Interviewer: The starting design is a nanobody, numbered sequentially along its chain: QVQLVESGGGLVQAGGSLRLSCAASGRTDSRFTVGWFRQAPGKEREFVAAIRLIGDYTYYADSVKGRFTISRDNAKNTVYLQMNSLKPEDTAVYYCAASKLLSIYTNPAYYDYWGQGTQVTVSS

Its target is YqgQ from Schleiferilactobacillus, or possibly one domain of it: MPGDIKLRNLYDVQQLLEKFGILVHLGKRLWDIELMTIELEHVYTAGLLDAKIYVKARAVLRRERENELRQQPKNHESSEQQHGR

A model of the two together, with the target as the first chain:
Amino acid sequence: MPGDIKLRNLYDVQQLLEKFGILVHLGKRLWDIELMTIELEHVYTAGLLDAKIYVKARAVLRRERENELRQQPKNHESSEQQHGR
Amino acid sequence: QVQLVESGGGLVQAGGSLRLSCAASGRTDSRFTVGWFRQAPGKEREFVAAIRLIGDYTYYADSVKGRFTISRDNAKNTVYLQMNSLKPEDTAVYYCAASKLLSIYTNPAYYDYWGQGTQVTVSS
């Protein structure tokens, strides 16, 4: 089970990071995705994560970010009046 | 650079309480995550509790949930660990640590700054 990690969506990457002792809970999905991207790279550069798993997880985060921006393009582009949530 | 100093440790009987303090000085930032860890002789450093200062989000190890409470006093740059219902297995050197990132870390390797530690001894 631990060596058979499925990395299909944001939840799977969250679970991967939790196994390394990293909990991301900022309360806004886009912010969580962006912080998780930073944390995933941190785990990789510390030598704790196989390169193939890192590349796959990063691709998931990139796709999830694109999906989130597509659902909120107006808020993202015009957030000057509202701080990101 | 940030300096952390723990205080409040001591000897207490089982069932008693102690409050630990973690005072921060130097260049402090409200974006820090502060954690408490403990280390008993011959064991690895173990996560106890953490607080993300932005939003006061807290997280606890299962072994201390319901007995320990982490909190902070923003005016004094101090984080507290209230330890109630203490058990002999809580005996350890307690360390506070800080990270510049907003995640909660249960792994001590992710913390950038560490205090010197304070001894807590719980007698039966």

How does the nanobody sit?

Designer: The structures and binding changes here all come from computational prediction, not measurement. The binder's CDR3 lies along a target loop, with backbone hydrogen bonds from Ile104 to the target's Leu23 and from Thr106 to its Gly21. The binder's Ser103 and Tyr105 hydrogen-bond to Glu39 on a target helix, while Tyr110 rests against the target's Ile22 and His42. The binder's Arg52, Tyr57 and Tyr59 in CDR2, along with Leu102, cover the target's Leu23, His25 and Leu26.

Interviewer: Taking that as the working design, describe the change in predicted affinity from Tyr59Phe with Tyr105Trp.

Designer: Predicted affinity falls sharply, and no reliable pose emerges. Tyr59 originally lies against the target's Leu23, and Tyr105 against its Ile22 and Glu39. Both replacements remove a hydroxyl, and tryptophan adds bulk, but this design cannot separate their effects.

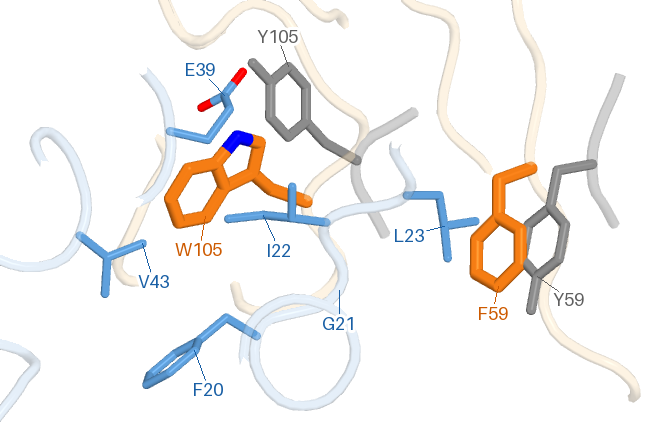
Tyr59Phe and Tyr105Trp near the target's Ile22, Leu23 and Glu39, with old side chains gray, new ones orange and target residues blue. In every panel, a dashed line is a polar contact in that particular model; only those that persist from model to model count as bonds in the text.

Interviewer: Should Arg52Lys bind worse than the working design?

Designer: Yes, it is predicted to bind worse, with an uncertain pose. Arg52 hydrogen-bonds to the backbone of the target's His25 and leans on its Leu26. Lysine keeps the charge, so arginine's reach and flat, hydrogen-bonding tip may be what count.

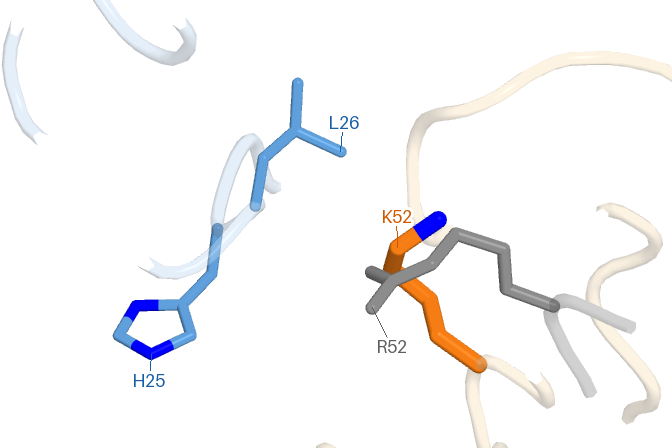
Arg52Lys beside the target's His25 and Leu26.

Interviewer: What happens when the binder carries Leu102Ser?

Designer: Binding probably deteriorates a great deal, and the placement becomes unreliable. Leucine packs against the target's Leu26, a hydrophobic contact that small, polar serine is unlikely to supply.

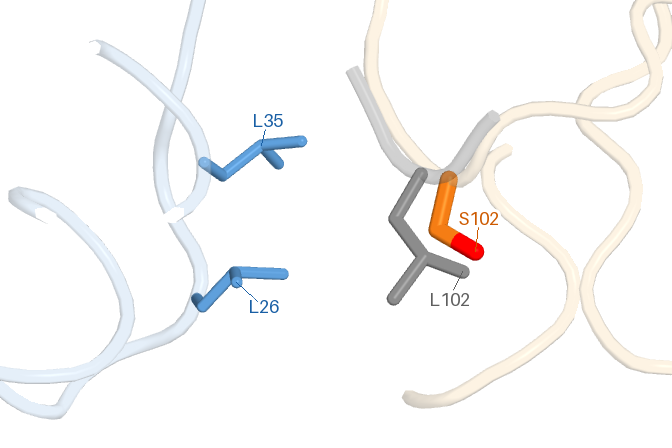
Leu102Ser, laid onto the earlier pose, near the target's Leu26 and Leu35.

Interviewer: True or false: Ser103Asp makes a weaker binder.

Designer: True, it is predicted to be much weaker, without a dependable pose. Serine hydrogen-bonds to the target's Glu39, and aspartate would plausibly put one negative charge against another.

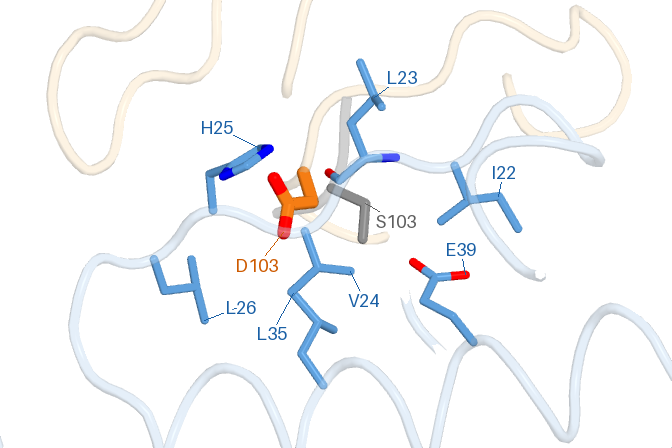
Ser103Asp, laid onto the earlier pose, near the target's Val24, Leu35 and Glu39.

Interviewer: How does predicted affinity change with Ser103Ala and Tyr110Trp together?

Designer: It rises, and this becomes the working design. Ala103 packs against the target's Glu39 instead of hydrogen-bonding to it. Where Tyr110 meets the target's Ile22 and His42, tryptophan covers Ile22, Val43 and Leu48 and hydrogen-bonds to the Phe20 backbone. The binder's Leu102 also shifts from the target's Leu26 to Leu35. The broader ring seems suited to that hydrophobic patch, though neither replacement can take sole credit.

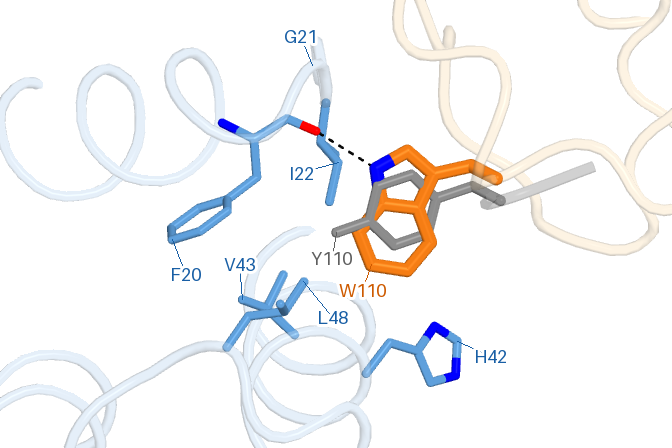
Tyr110Trp among the target's Phe20, Ile22, His42, Val43 and Leu48.

Interviewer: In deciding what to keep, should we expect Ala103Phe with Tyr105Ile to bind worse?

Designer: Yes, far worse in the prediction, which finds no convincing pose. Both original residues touch the target's Glu39. Phenylalanine may crowd it, and isoleucine cannot reproduce tyrosine's hydrogen bond, so either could be responsible.

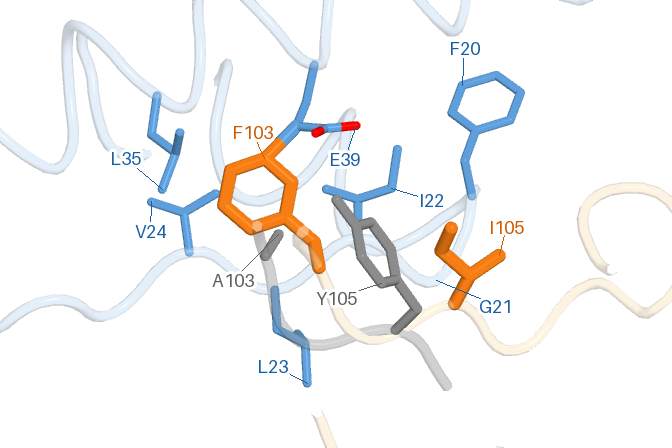
Ala103Phe and Tyr105Ile near the target's Ile22, Leu35 and Glu39.

Interviewer: What does Thr106Val do to binding?

Designer: Predicted binding deteriorates badly, leaving the pose in doubt. Thr106 now touches the target's Leu23 as well as bonding, backbone to backbone, with its Gly21. Valine is similar in shape and has the same backbone, so those contacts don't explain the loss. Perhaps the hydroxyl helps shape CDR3.

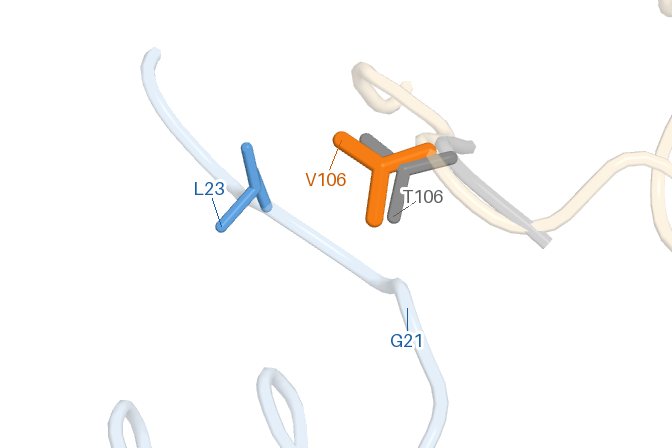
Thr106Val beside the target's Gly21 and Leu23.

Interviewer: True or false: Ala103Trp weakens binding.

Designer: True, predicted binding is far weaker, with no settled pose. Alanine fits against the target's Glu39, where there is probably too little room for tryptophan.

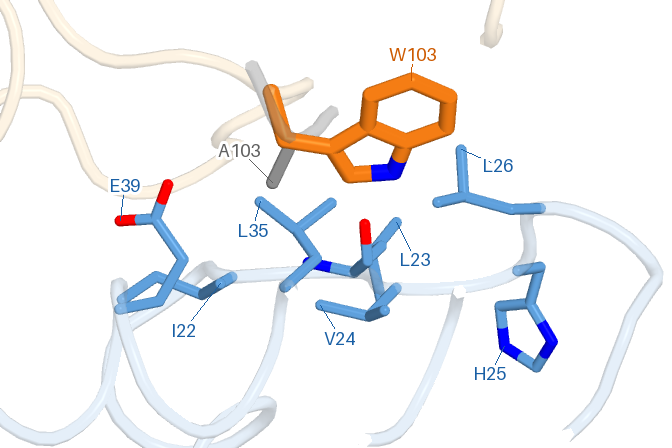
Ala103Trp near the target's Val24, Leu26, Leu35 and Glu39.

Interviewer: Describe the effect of Tyr57Arg on predicted affinity.

Designer: It holds about steady. Tyrosine's packing against the target's His25 gives way to a hydrogen bond from arginine to the target's Leu26 backbone. That looks like an even trade, and Tyr57 stays.

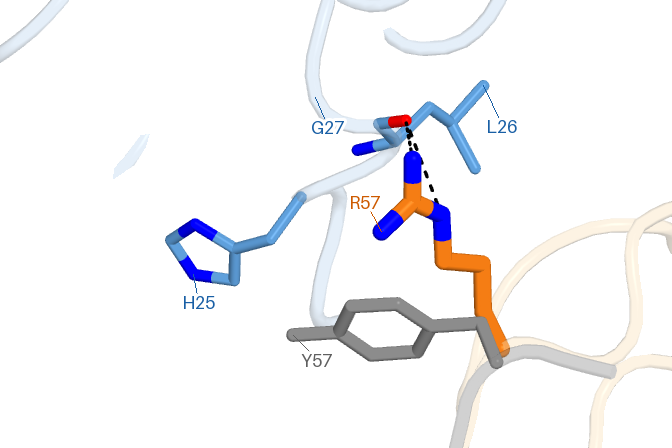
Tyr57Arg beside the target's His25, Leu26 and Gly27.

Interviewer: Should Tyr105Trp alone bind worse than the working design?

Designer: Yes, the prediction is much worse, and the pose is unreliable. Tyrosine combines packing on the target's Ile22 and Glu39 with a hydrogen bond to that glutamate, a geometry tryptophan probably cannot match. This replacement could therefore account for the earlier loss alongside Tyr59Phe.

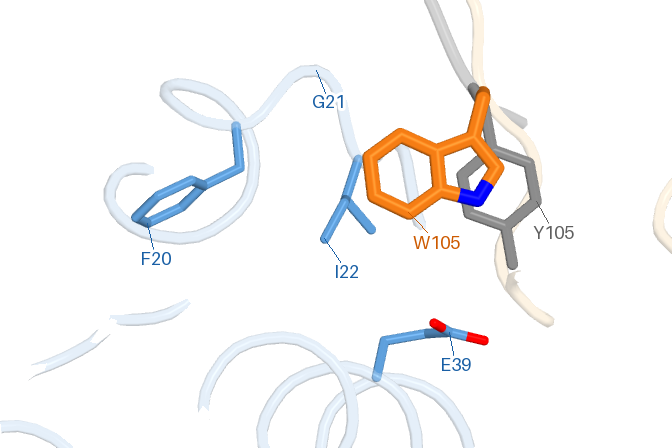
Tyr105Trp near the target's Phe20, Gly21, Ile22 and Glu39.

Interviewer: What happens with Ile104Tyr and Asn107His?

Designer: Binding probably deteriorates severely, and no clear pose remains. Ile104 packs against the target's Leu23 and pairs with its backbone, while Asn107 only grazes the target's Phe20 and Gly21. Tyrosine might disturb that pairing, but histidine could contribute too.

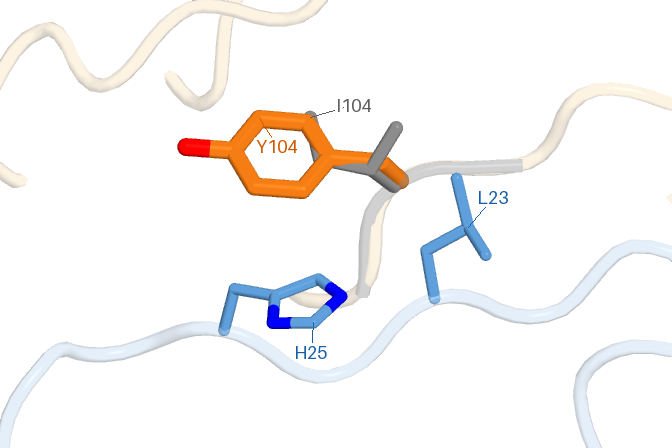
Ile104Tyr, laid onto the earlier pose, beside the target's Leu23 and His25.

Interviewer: True or false: Tyr59Gln gives a weaker binder.

Designer: True, it is predicted to be weaker. Glutamine still touches the target's Leu23, but a flexible, polar side chain presumably covers leucine less well than an aromatic ring.

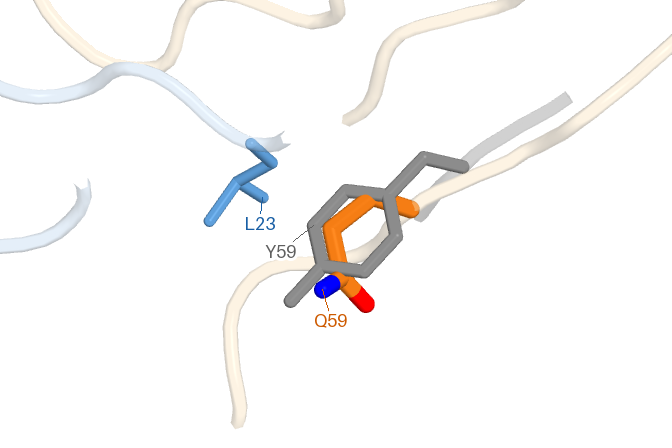
Tyr59Gln beside the target's Leu23.

Interviewer: Describe the change in predicted affinity from Asn107Trp.

Designer: It rises sharply, making this the working design. Asparagine hardly reaches the target's Phe20 and Gly21, whereas tryptophan packs against both. A broad ring plausibly suits that surface, since glycine leaves its backbone accessible. Elsewhere, the binder's Trp110 gains contact with the target's His42, while Leu102 and Ala103 loosen from the target's Leu35 and Glu39, respectively.

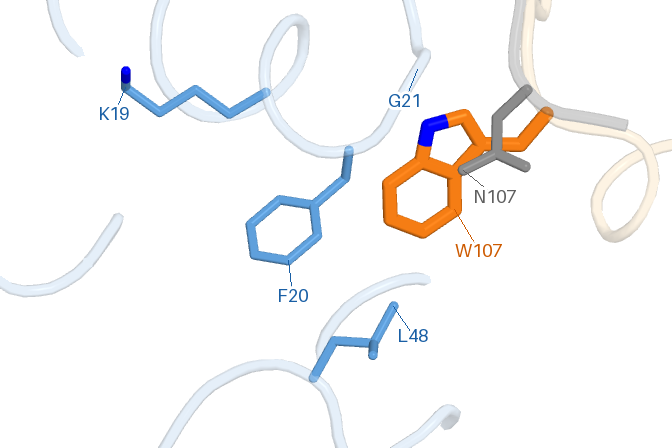
Asn107Trp near the target's Lys19, Phe20, Gly21 and Leu48.

Interviewer: Should we expect Thr28Ile to bind worse?

Designer: No, predicted binding is about the same. Neither side chain at this CDR1 position makes lasting contact with the target, and Thr28 stays.

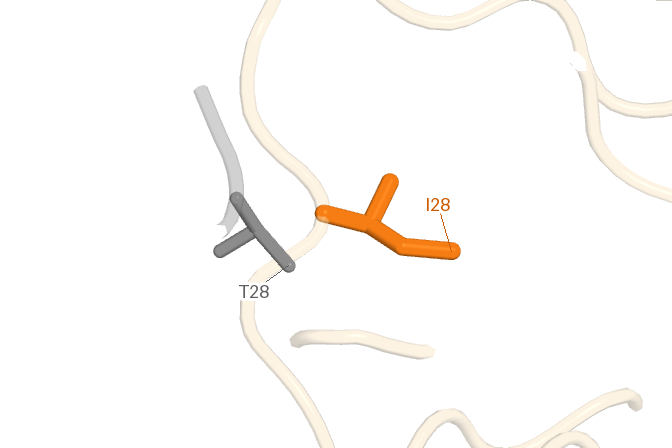
Thr28Ile, with no target residue close enough to draw.

Interviewer: What happens when the binder carries Trp107Asn and Trp110Tyr?

Designer: Predicted binding drops steeply, and the pose becomes uncertain. These reversions remove Trp107's cover of the target's Phe20 and Gly21, along with Trp110's backbone hydrogen bond and packing on the target's Ile22, His42, Val43 and Leu48. Ala103 remains, so it apparently cannot sustain the interface without the tryptophans.

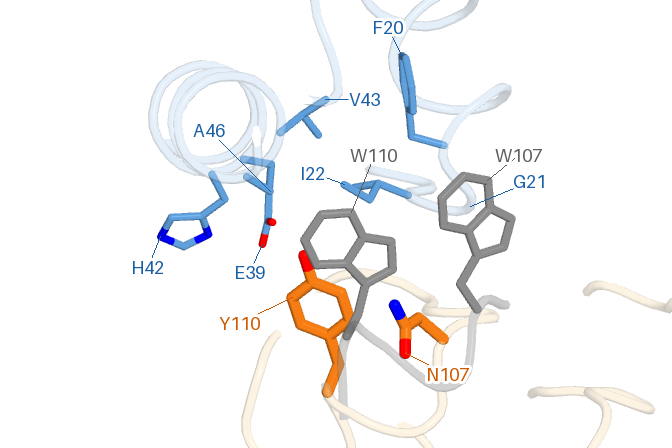
Trp107Asn and Trp110Tyr near the target's Phe20, Gly21, Ile22, His42 and Val43.

Interviewer: True or false: Ala103Tyr makes a weaker binder.

Designer: True, much weaker by prediction. Alanine now only brushes the target's Ile22, Leu23, Val24, Leu35 and Glu39. Tyrosine packs against all of them, reaches the target's Leu26 and hydrogen-bonds to its Asp32. Those added contacts don't explain a loss, though the poor showing of other large rings here suggests that bulk strains the fit.

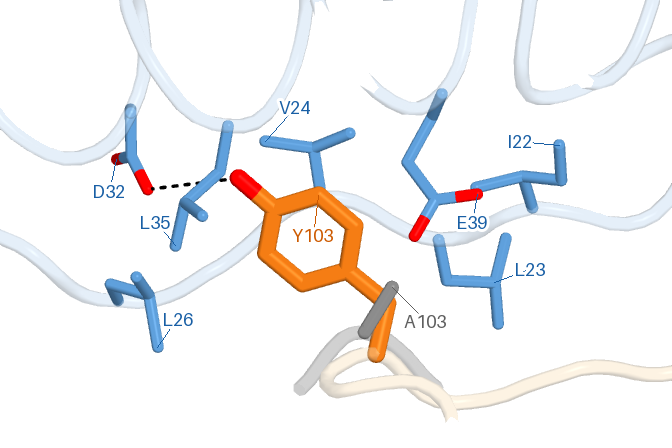
Ala103Tyr among the target's Val24, Leu26, Asp32, Leu35 and Glu39.

Interviewer: How does predicted affinity respond to Leu101Ser?

Designer: It rises, and the replacement joins the working design. Leucine scarcely touches the target's Glu39 and His42, while serine hydrogen-bonds to Glu39. A small hydroxyl group is probably a better neighbor for that charge. The binder's Ala103 also regains its packing on Glu39, and Trp110 reaches the target's Ala46.

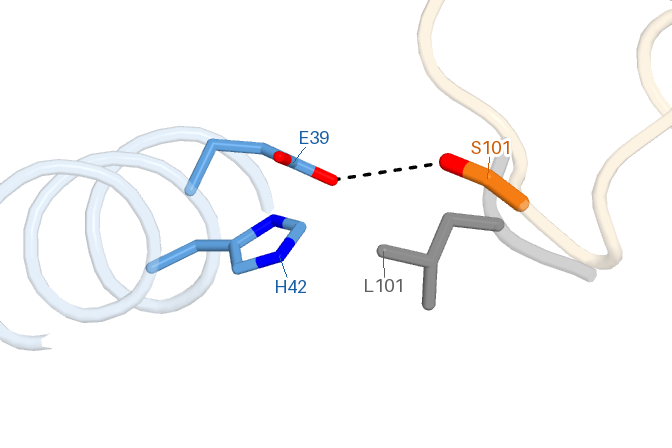
Leu101Ser beside the target's Glu39 and His42.

Interviewer: Should Ile54Thr bind worse than the working design?

Designer: No, it is expected to bind about equally well. This CDR2 position has no consistent target contact with either residue, and Ile54 is retained.

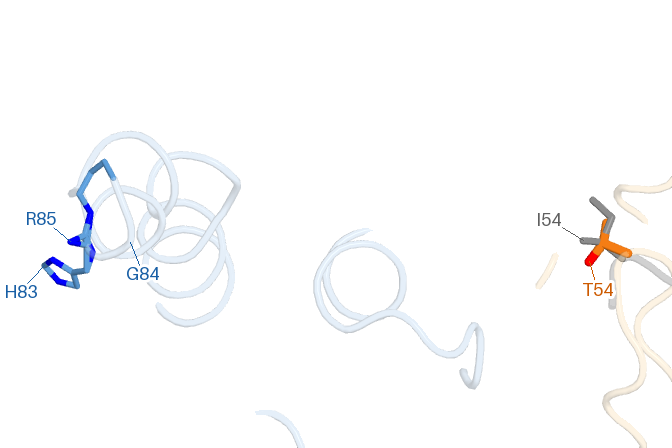
Ile54Thr with the target's His83, Gly84 and Arg85.

Interviewer: What happens to binding with Gly55Met?

Designer: It probably stays level. Glycine has no stable contact, and methionine only skims the target's Leu26, apparently too lightly to matter. Gly55 stays.

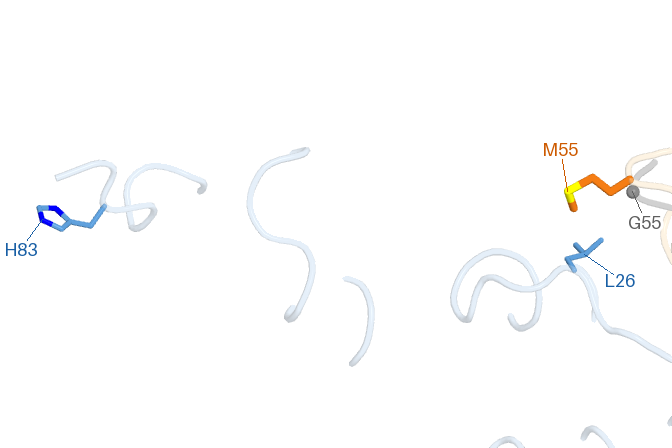
Gly55Met near the target's Leu26 and His83.

Interviewer: Which design comes out best overall?

Designer: The one carrying Leu101Ser, Ser103Ala, Asn107Trp and Tyr110Trp. It has a confidently modelled interface and is predicted to bind far better than the start: QVQLVESGGGLVQAGGSLRLSCAASGRTDSRFTVGWFRQAPGKEREFVAAIRLIGDYTYYADSVKGRFTISRDNAKNTVYLQMNSLKPEDTAVYYCAASKSLAIYTWPAWYDYWGQGTQVTVSS

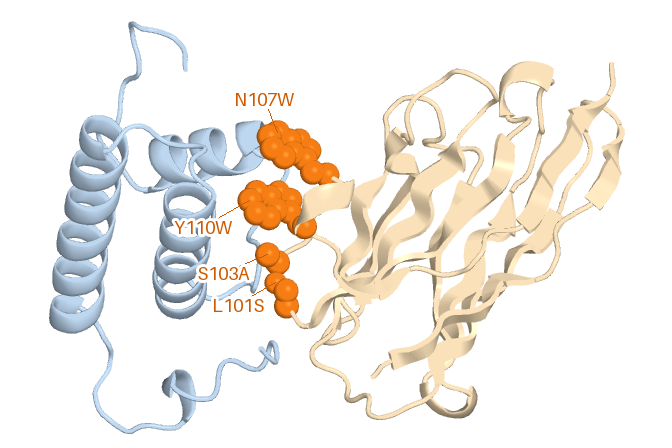
The final complex, with the target pale blue, the binder pale orange and the changed side chains as orange spheres.

Interviewer: So what does this target want from a binder?

Designer: The predictions favor a CDR3 whose Ile104 and Thr106 pair with the target's backbone at Leu23 and Gly21. They favor tryptophan at binder position 107, over the target's Phe20 and Gly21, and at 110, over the patch formed by its Ile22, His42, Val43, Ala46 and Leu48. Around the target's Glu39, they prefer hydroxyl groups from Ser101 and Tyr105, with a small, uncharged residue at 103. The binder's Arg52 and hydrophobic Leu102 suit the target's His25 and Leu26, and aromatic Tyr59 suits its Leu23.

Binder positions 28, 54, 55 and 57 tolerate the replacements tried, without predicted gain. The predictions disfavor an acid or a large ring at 103, tryptophan at 105, polar replacements at 59 and 102, and even the seemingly mild Arg52Lys and Thr106Val.